# Changing a nanobody at its interface with ribonuclease VapC

We start with a 114-residue nanobody that rests all three CDR loops, and a little framework, against its target, ribonuclease VapC from the Terrabacteria group.

The starting binder: QVQLVESGGGLVQAGGSLRLSCAASGSIDSFLAIGWYRQAPGKQRELVAAILLRTILTYADSVKGRFTLSRDNAKNTVYLQMNSLKPEDTAVYYCNVLDEGEYWGQGTQVTVSS

The target: MKLVDANVLLYAVDRGAEHHRVAKAWLDAAIAGPETVLMPWVSLLAFVRLVTHPSVYEHPLQVGQALDVVDGWLAAAAVVAPEPDARHAARLRELLDATGRGGNLVNDAHLAALALAHRASVVTFHSDFGRFPGVTWERPD

Predicted starting complex, target first:
């Protein structure tokens, strides 16, 4: 299983961004493929917040347009939006205790905890996921 | 609440360079976005450059190839290296953070003389 970080989603949509072609090619292939693609709501919400924000884009998407993109992803047979299970808070505690930091790492630890629960690899352009014990991660090629 | 302190503005001749700094009170790795806007007299505030989701660098078309955004996580600081400056780059430059809310610095004046 693959769990998608928000930066992959944003790169896949932002035609002007450096890694757009790689992220779009990866995401299109993953969605059309046989392996389950986990799109957590923390990643989906970060995507929606950024693409609709006038401080980020000169011509932001309208909220309806951004949610149409999300609907398109969630409609794919391979795509699931994972939910935390009853052990999620315990996993967060273990991951955040191992790093000795909270606050600024909580969203990363949330993704890591979801990935552990589903035995998924985190797909991201951000290399800091190696700090979480037992978590595997990879960059779109 | 995020506090932002800009520095490095000033007067420079056309073709010159300046480096702006924005020091944040929180870890810049935790922000949804951090970057620079500018507002020239009589114009609307516009995006110059930003880091989105700690990894994605975006630039206004008017500054691509001349301006470079970088960061120092240990100092919680974002830098804007401005090269080949033009009179139309004259503006007040603002640091902006998008997190749970949106935060702005007080701004620093950049004036490019011909």
């Amino acid at each position: 299983m693959k769990l998608v970080d928000a930066n992959v989603l944003l790169y896949a949509v932002d035609r002007g961004a450096e890694h757009h072609r790689v992220a779009k090619a990866w995401l299109d292939a993953a969605i059309a493929g046989p392996e389950t693609v986990l799109m957590p709501w923390v990643s989906l919400l970060a995507f929606v917040r950024l693409v609709t924000h006038p401080s980020v884009y000169e011509h932001p998407l309208q909220v309806g347009q951004a949610l149409d993109v999300v609907d398109g992803w969630l409609a794919a047979a391979a795509v699931v939006a994972p939910e935390p299970d009853a052990r999620h808070a315990a996993r967060l505690r273990e991951l955040l205790d191992a790093t000795g930091r909270g606050g600024n790492l909580v969203n990363d630890a949330h993704l890591a905890a979801l990935a552990l629960a589903h035995r998924a690899s985190v797909v991201t352009f951000h290399s800091d996921f190696g700090r979480f014990p037992g978590v595997t991660w990879e960059r779109p090629d | 609440q995020v506090q932002l302190v800009e520095s490095g503005g000033g007067l420079v001749q056309a073709g010159g360079s300046l480096r702006l700094s924005c020091a944040a009170s929180g870890s810049i790795d935790s922000f949804l976005a951090i970057g620079w806007y500018r507002q020239a007299p009589g114009k609307q505030r516009e995006l110059v450059a930003a880091i989105l989701l700690r990894t994605i660098l975006t630039y206004a078309d008017s500054v691509k190839g001349r301006f470079t955004l970088s960061r120092d996580n240990a100092k919680n600081t974002v830098y804007l290296q401005m090269n080949s400056l033009k009179p139309e780059d004259t503006a007040v430059y603002y640091c902006n953070v998008l997190d749970e809310g949106e935060y702005w610095g007080q701004g620093t004046q950049v004036t490019v003389s011909s």

However believable they look, the structures and binding effects are all computed, not measured. Numbering runs sequentially along each chain, with no antibody scheme.

In CDR2, binder L52, L53 and I56 gather around target L10, while binder R54 forms a salt bridge with target D108. CDR1 meets target N104 and the helix carrying R49. CDR3 and framework Y37 lie against the target loop containing H53 and S55.

## Trial 1: T55Q/E102H

Binder T55 in CDR2 leans on target H126, and E102 in CDR3 hydrogen-bonds to target S55. For this binder, T55Q/E102H is predicted to hinder binding severely. No reliable pose emerges, so we cannot inspect contacts or blame either change alone. The start remains our working design.

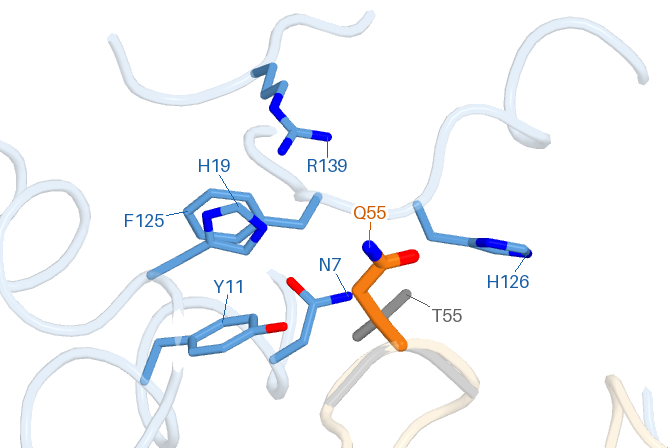
T55Q near target Y11 and H126, with the old side chain gray, the new one orange and target residues blue. Here and below, any dashes link polar atoms that lie close in one sampled model; the text goes by what most predictions agree on, which may be fewer bonds.

## Trial 2: T55D

Now the same threonine beside target H126 becomes aspartate. Predicted affinity following T55D turns out higher, and we carry it forward. The aspartate stays against the histidine and adds a hydrogen bond to it, suggesting that a short, strong acceptor suits this spot.

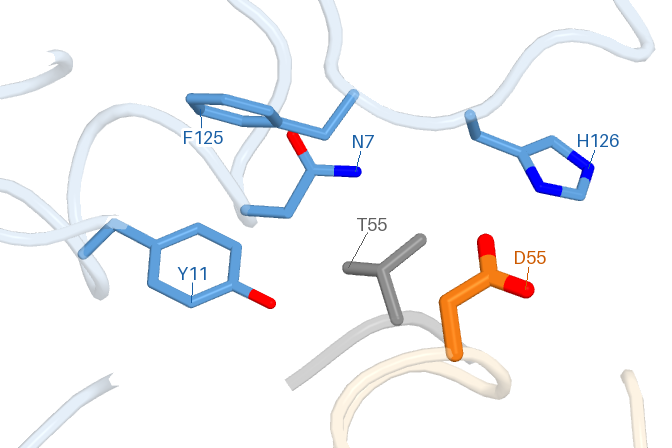
T55D with target N7, Y11, F125 and H126.

## Trial 3: L32E

In CDR1, binder L32 lies against target A46, R49 and L50. Modeling suggests that, upon L32E, the binder gains a great deal of affinity, so this change joins the working design. Glutamate still touches target R49 and L50, and its salt bridge to that arginine probably drives the gain. Elsewhere, binder D55 picks up a hydrogen bond to target Y11.

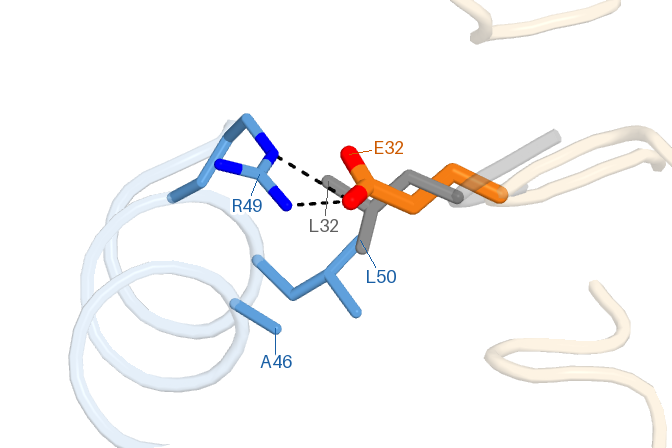
L32E with target A46, R49 and L50.

## Trial 4: F31L/T58D

Binder F31 in CDR1 has no lasting target contact, and T58 in CDR2 only grazes target V56 and Y57. The binder with F31L/T58D is a much weaker predicted hit than the working design, which stands. The new aspartate sits near target D14, so repulsion is plausible, though this trial cannot separate the changes.

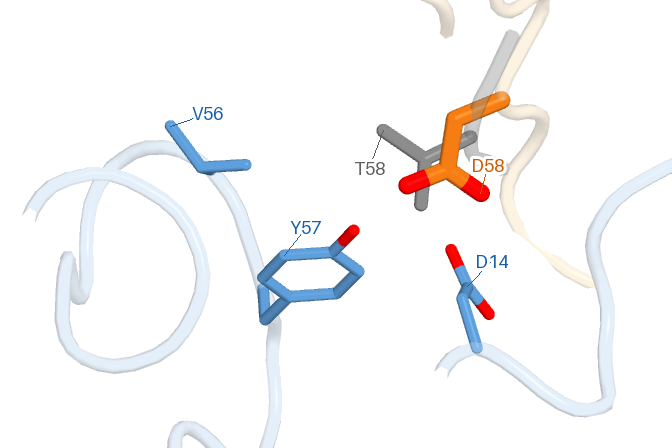
T58D with target D14, V56 and Y57.

## Trial 5: R54W

Binder R54 in CDR2 pairs with target D108, hydrogen-bonds to H126 and touches N104. Compared with the working design, R54W is predicted to reduce affinity, so arginine stays. Tryptophan spreads across target A6, N7, L10, L50 and H126, but that packing apparently does not repay the lost polar bonds.

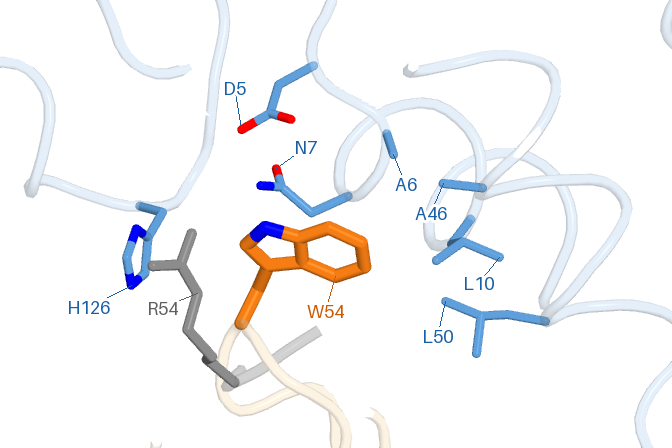
R54W with target A6, N7, L10, L50 and H126.

## Trial 6: E32D

Next we shorten binder E32, which bridges to target R49 and rests against it and L50. For this binder, E32D is expected to hinder binding, and we keep glutamate. The salt bridge survives, but the packing goes. Charge alone seems insufficient: glutamate's extra methylene probably lets it lie along the helix.

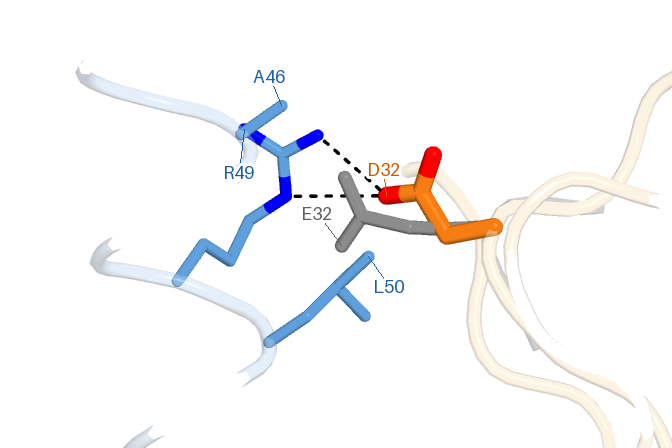
E32D with target A46, R49 and L50.

## Trial 7: I56T

Binder I56 in CDR2 nestles against target N7, L10 and Y11. Computed affinity following I56T turns out far lower, so we discard it. Threonine loses touch with target N7, and binder D55 trades its hydrogen bond from target Y11 to H126. A smaller, more polar side chain likely covers this largely nonpolar patch poorly.

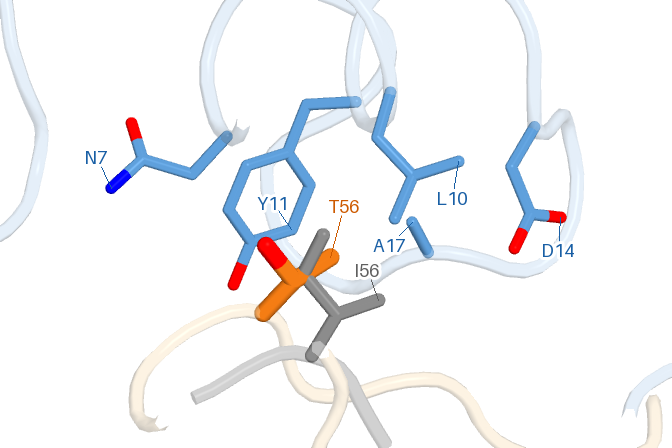
I56T with target N7, L10 and Y11.

## Trial 8: D55L/L98D

Binder D55 hydrogen-bonds to target Y11, while L98 in CDR3 touches target H53. Modeling suggests that, upon D55L/L98D, the binder loses much of its affinity, and neither change is kept. There is no trustworthy pose to read. Removing a hydrogen bond could matter, as could putting charge where leucine sits.

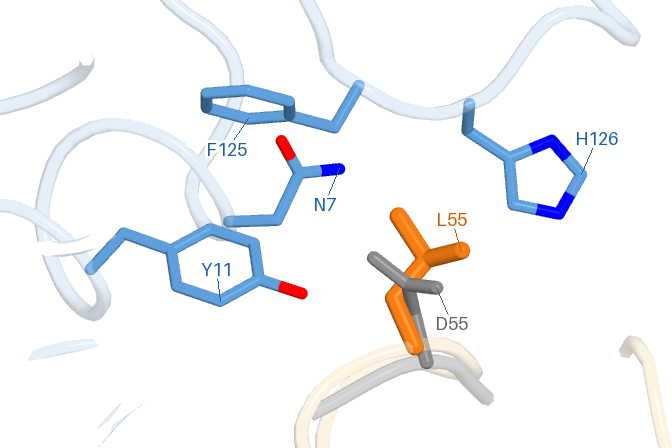
D55L with target N7, Y11, F125 and H126.

## Trial 9: E32F

We return to binder E32, the partner of target R49, with an aromatic ring. The binder with E32F is a far weaker predicted hit than the working design, so glutamate stays. Phenylalanine covers target A46, R49 and L50, like the original leucine, but cannot form a salt bridge. Together, the variants here suggest that charge and packing both count.

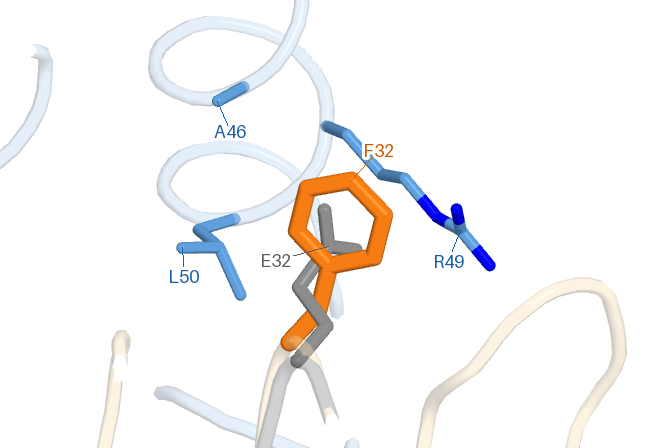
E32F with target A46, R49 and L50.

## Trial 10: L53T

Binder L53 in CDR2 fits among target A6, N7 and L50. Against the working design, L53T is predicted to reduce affinity sharply, and we leave it behind. Threonine merely brushes target N7, L10 and L50, probably because it is too short to fill this mostly hydrophobic space.

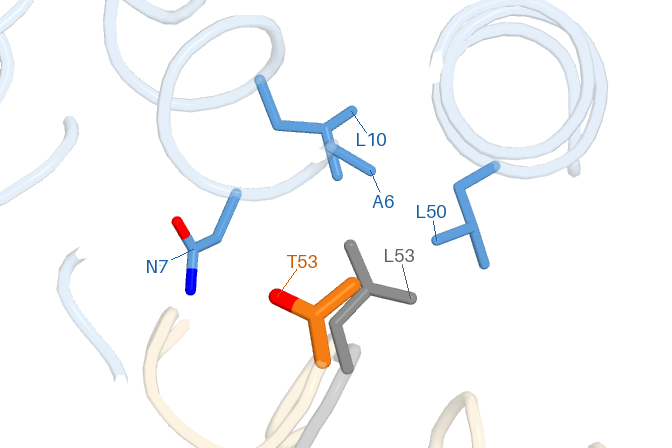
L53T with target A6, N7, L10 and L50.

## Trial 11: R54L

Binder R54, bonded to target D108 and H126, now becomes leucine. For this binder, R54L greatly hinders modeled binding and is dropped. Leucine keeps only some packing against target H126. Both hydrophobic replacements therefore point to the value of arginine's charge and hydrogen bonding.

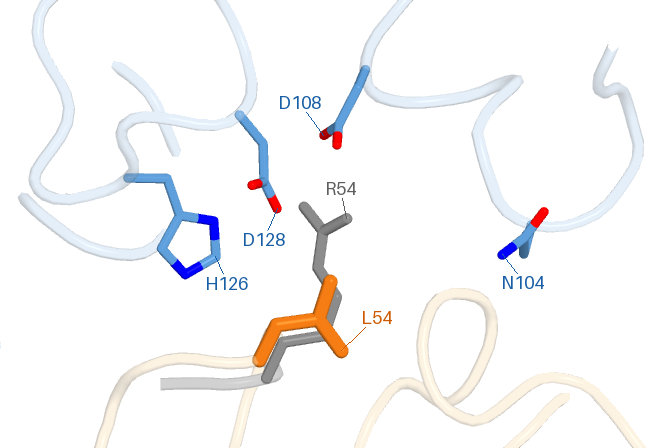
R54L with target N104, D108, H126 and D128.

## Trial 12: F31L/L98Y

Binder F31 still lacks a steady partner, and L98 touches only target H53. Predicted affinity following F31L/L98Y turns out higher, and both changes enter the working design. Tyrosine spans target L50, H53 and V56, while binder L31 hardly reaches target N104. Binder L47 and T58 gain contacts with target S55 and Y57, respectively. Broader packing may explain the gain, but this trial cannot credit either change alone.

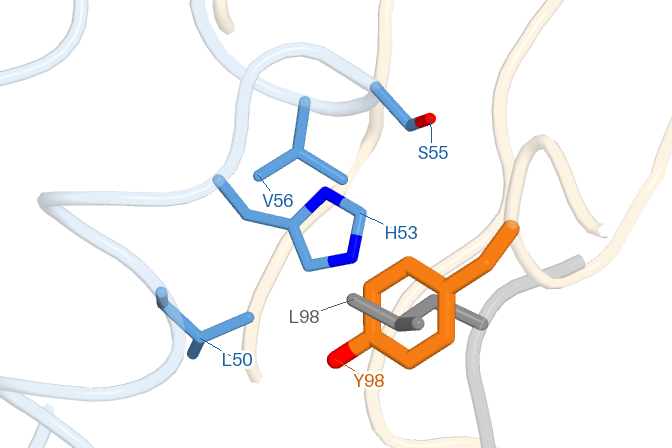
L98Y with target L50, H53, S55 and V56.

## Trial 13: D29F

Binder D29 in CDR1 has a backbone hydrogen bond with target N104. Modeling suggests that, upon D29F, the binder loses considerable affinity, so aspartate remains. Phenylalanine settles against target L105 and H126, but the hydrogen bond disappears, and binder L47 loses target S55 and V56. Perhaps the bulky ring shifts how the nanobody sits.

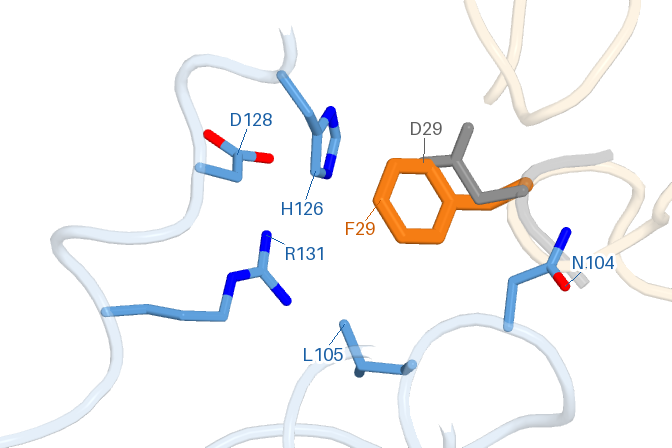
D29F with target N104, L105 and H126.

## Trial 14: Y98L

Binder Y98, lying across target L50, H53 and V56, returns to leucine while L31 stays. The binder with Y98L is a much weaker predicted hit than the working design, so we retain tyrosine. Leucine reaches only target H53. This isolates position 98 and suggests that the ring's wider coverage matters.

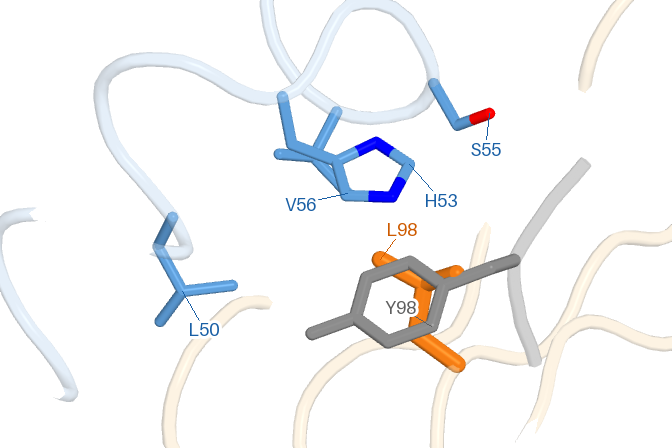
Y98L with target L50, H53, S55 and V56.

## Trial 15: L31F

Now binder L31, which just skims target N104, returns to phenylalanine while Y98 stays. Compared with the working design, L31F is predicted to reduce affinity greatly, so leucine is kept. Phenylalanine skims the same residue, and direct contacts do not explain the result. Binder L47 and T58 lose packing elsewhere, hinting at an indirect effect.

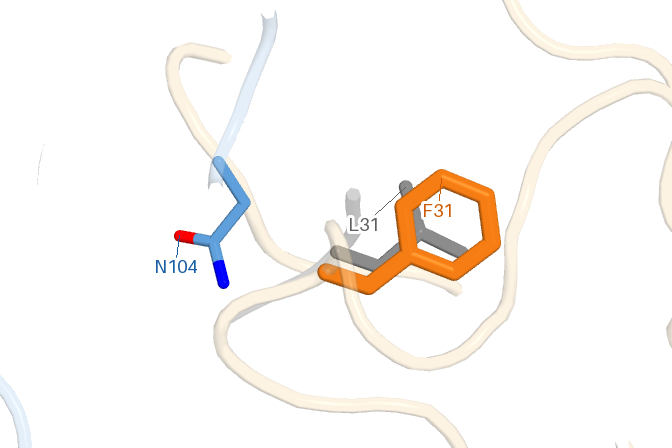
L31F with target N104.

## Trial 16: T58N/Y98L

Binder T58 rests on target Y57, and Y98 covers target L50, H53 and V56. For this binder, T58N/Y98L is predicted to hinder binding badly, and the working design stands. Asparagine adds a hydrogen bond to the backbone of target V56, while leucine again meets only target H53. Y98L alone already fares poorly, so we learn only that T58N does not rescue it.

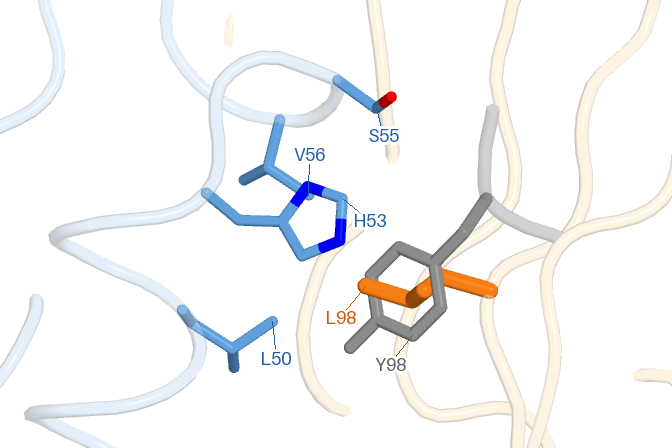
Y98L, from the paired change, with target L50, H53, S55 and V56.

## F31L/L32E/T55D/L98Y

The best design overall carries these four changes. Its modeled interface is confident, and it is predicted to bind far better than the start.

Its sequence: QVQLVESGGGLVQAGGSLRLSCAASGSIDSLEAIGWYRQAPGKQRELVAAILLRDILTYADSVKGRFTLSRDNAKNTVYLQMNSLKPEDTAVYYCNVYDEGEYWGQGTQVTVSS

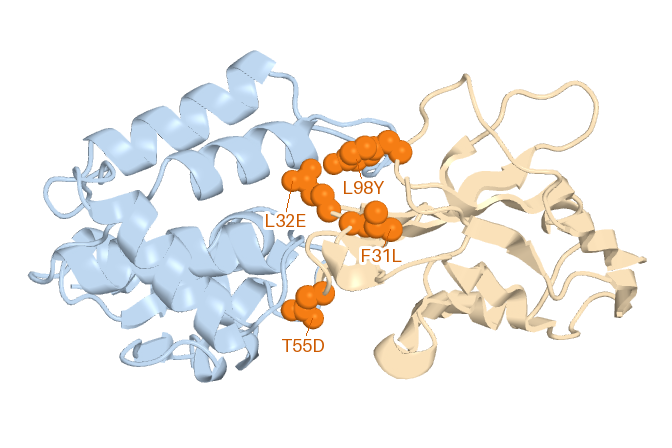
The whole final complex, with the target pale blue, the binder pale orange and side chains that differ from the start as orange spheres.

So what does this target want? The predictions favor a hydrophobic center, with binder L52, L53 and I56 covering the surface around target L10 and L50. Around it, they favor matched polar partners: binder R54 for target D108 and D128, binder D55 for target Y11 and H126, and binder E32, long enough both to pair with target R49 and to pack against it.

They also favor tyrosine at binder position 98, sharing the target's H53 to Y57 stretch with framework Y37 and L47, together with leucine at binder position 31, whose role is unexplained.

They argue against shrinking binder positions 32, 53, 56 or 98, and against trading binder D29, E32 or R54 for hydrophobic side chains, even when new packing appears. Less certainly, they discourage an acid at binder position 58, beside target D14.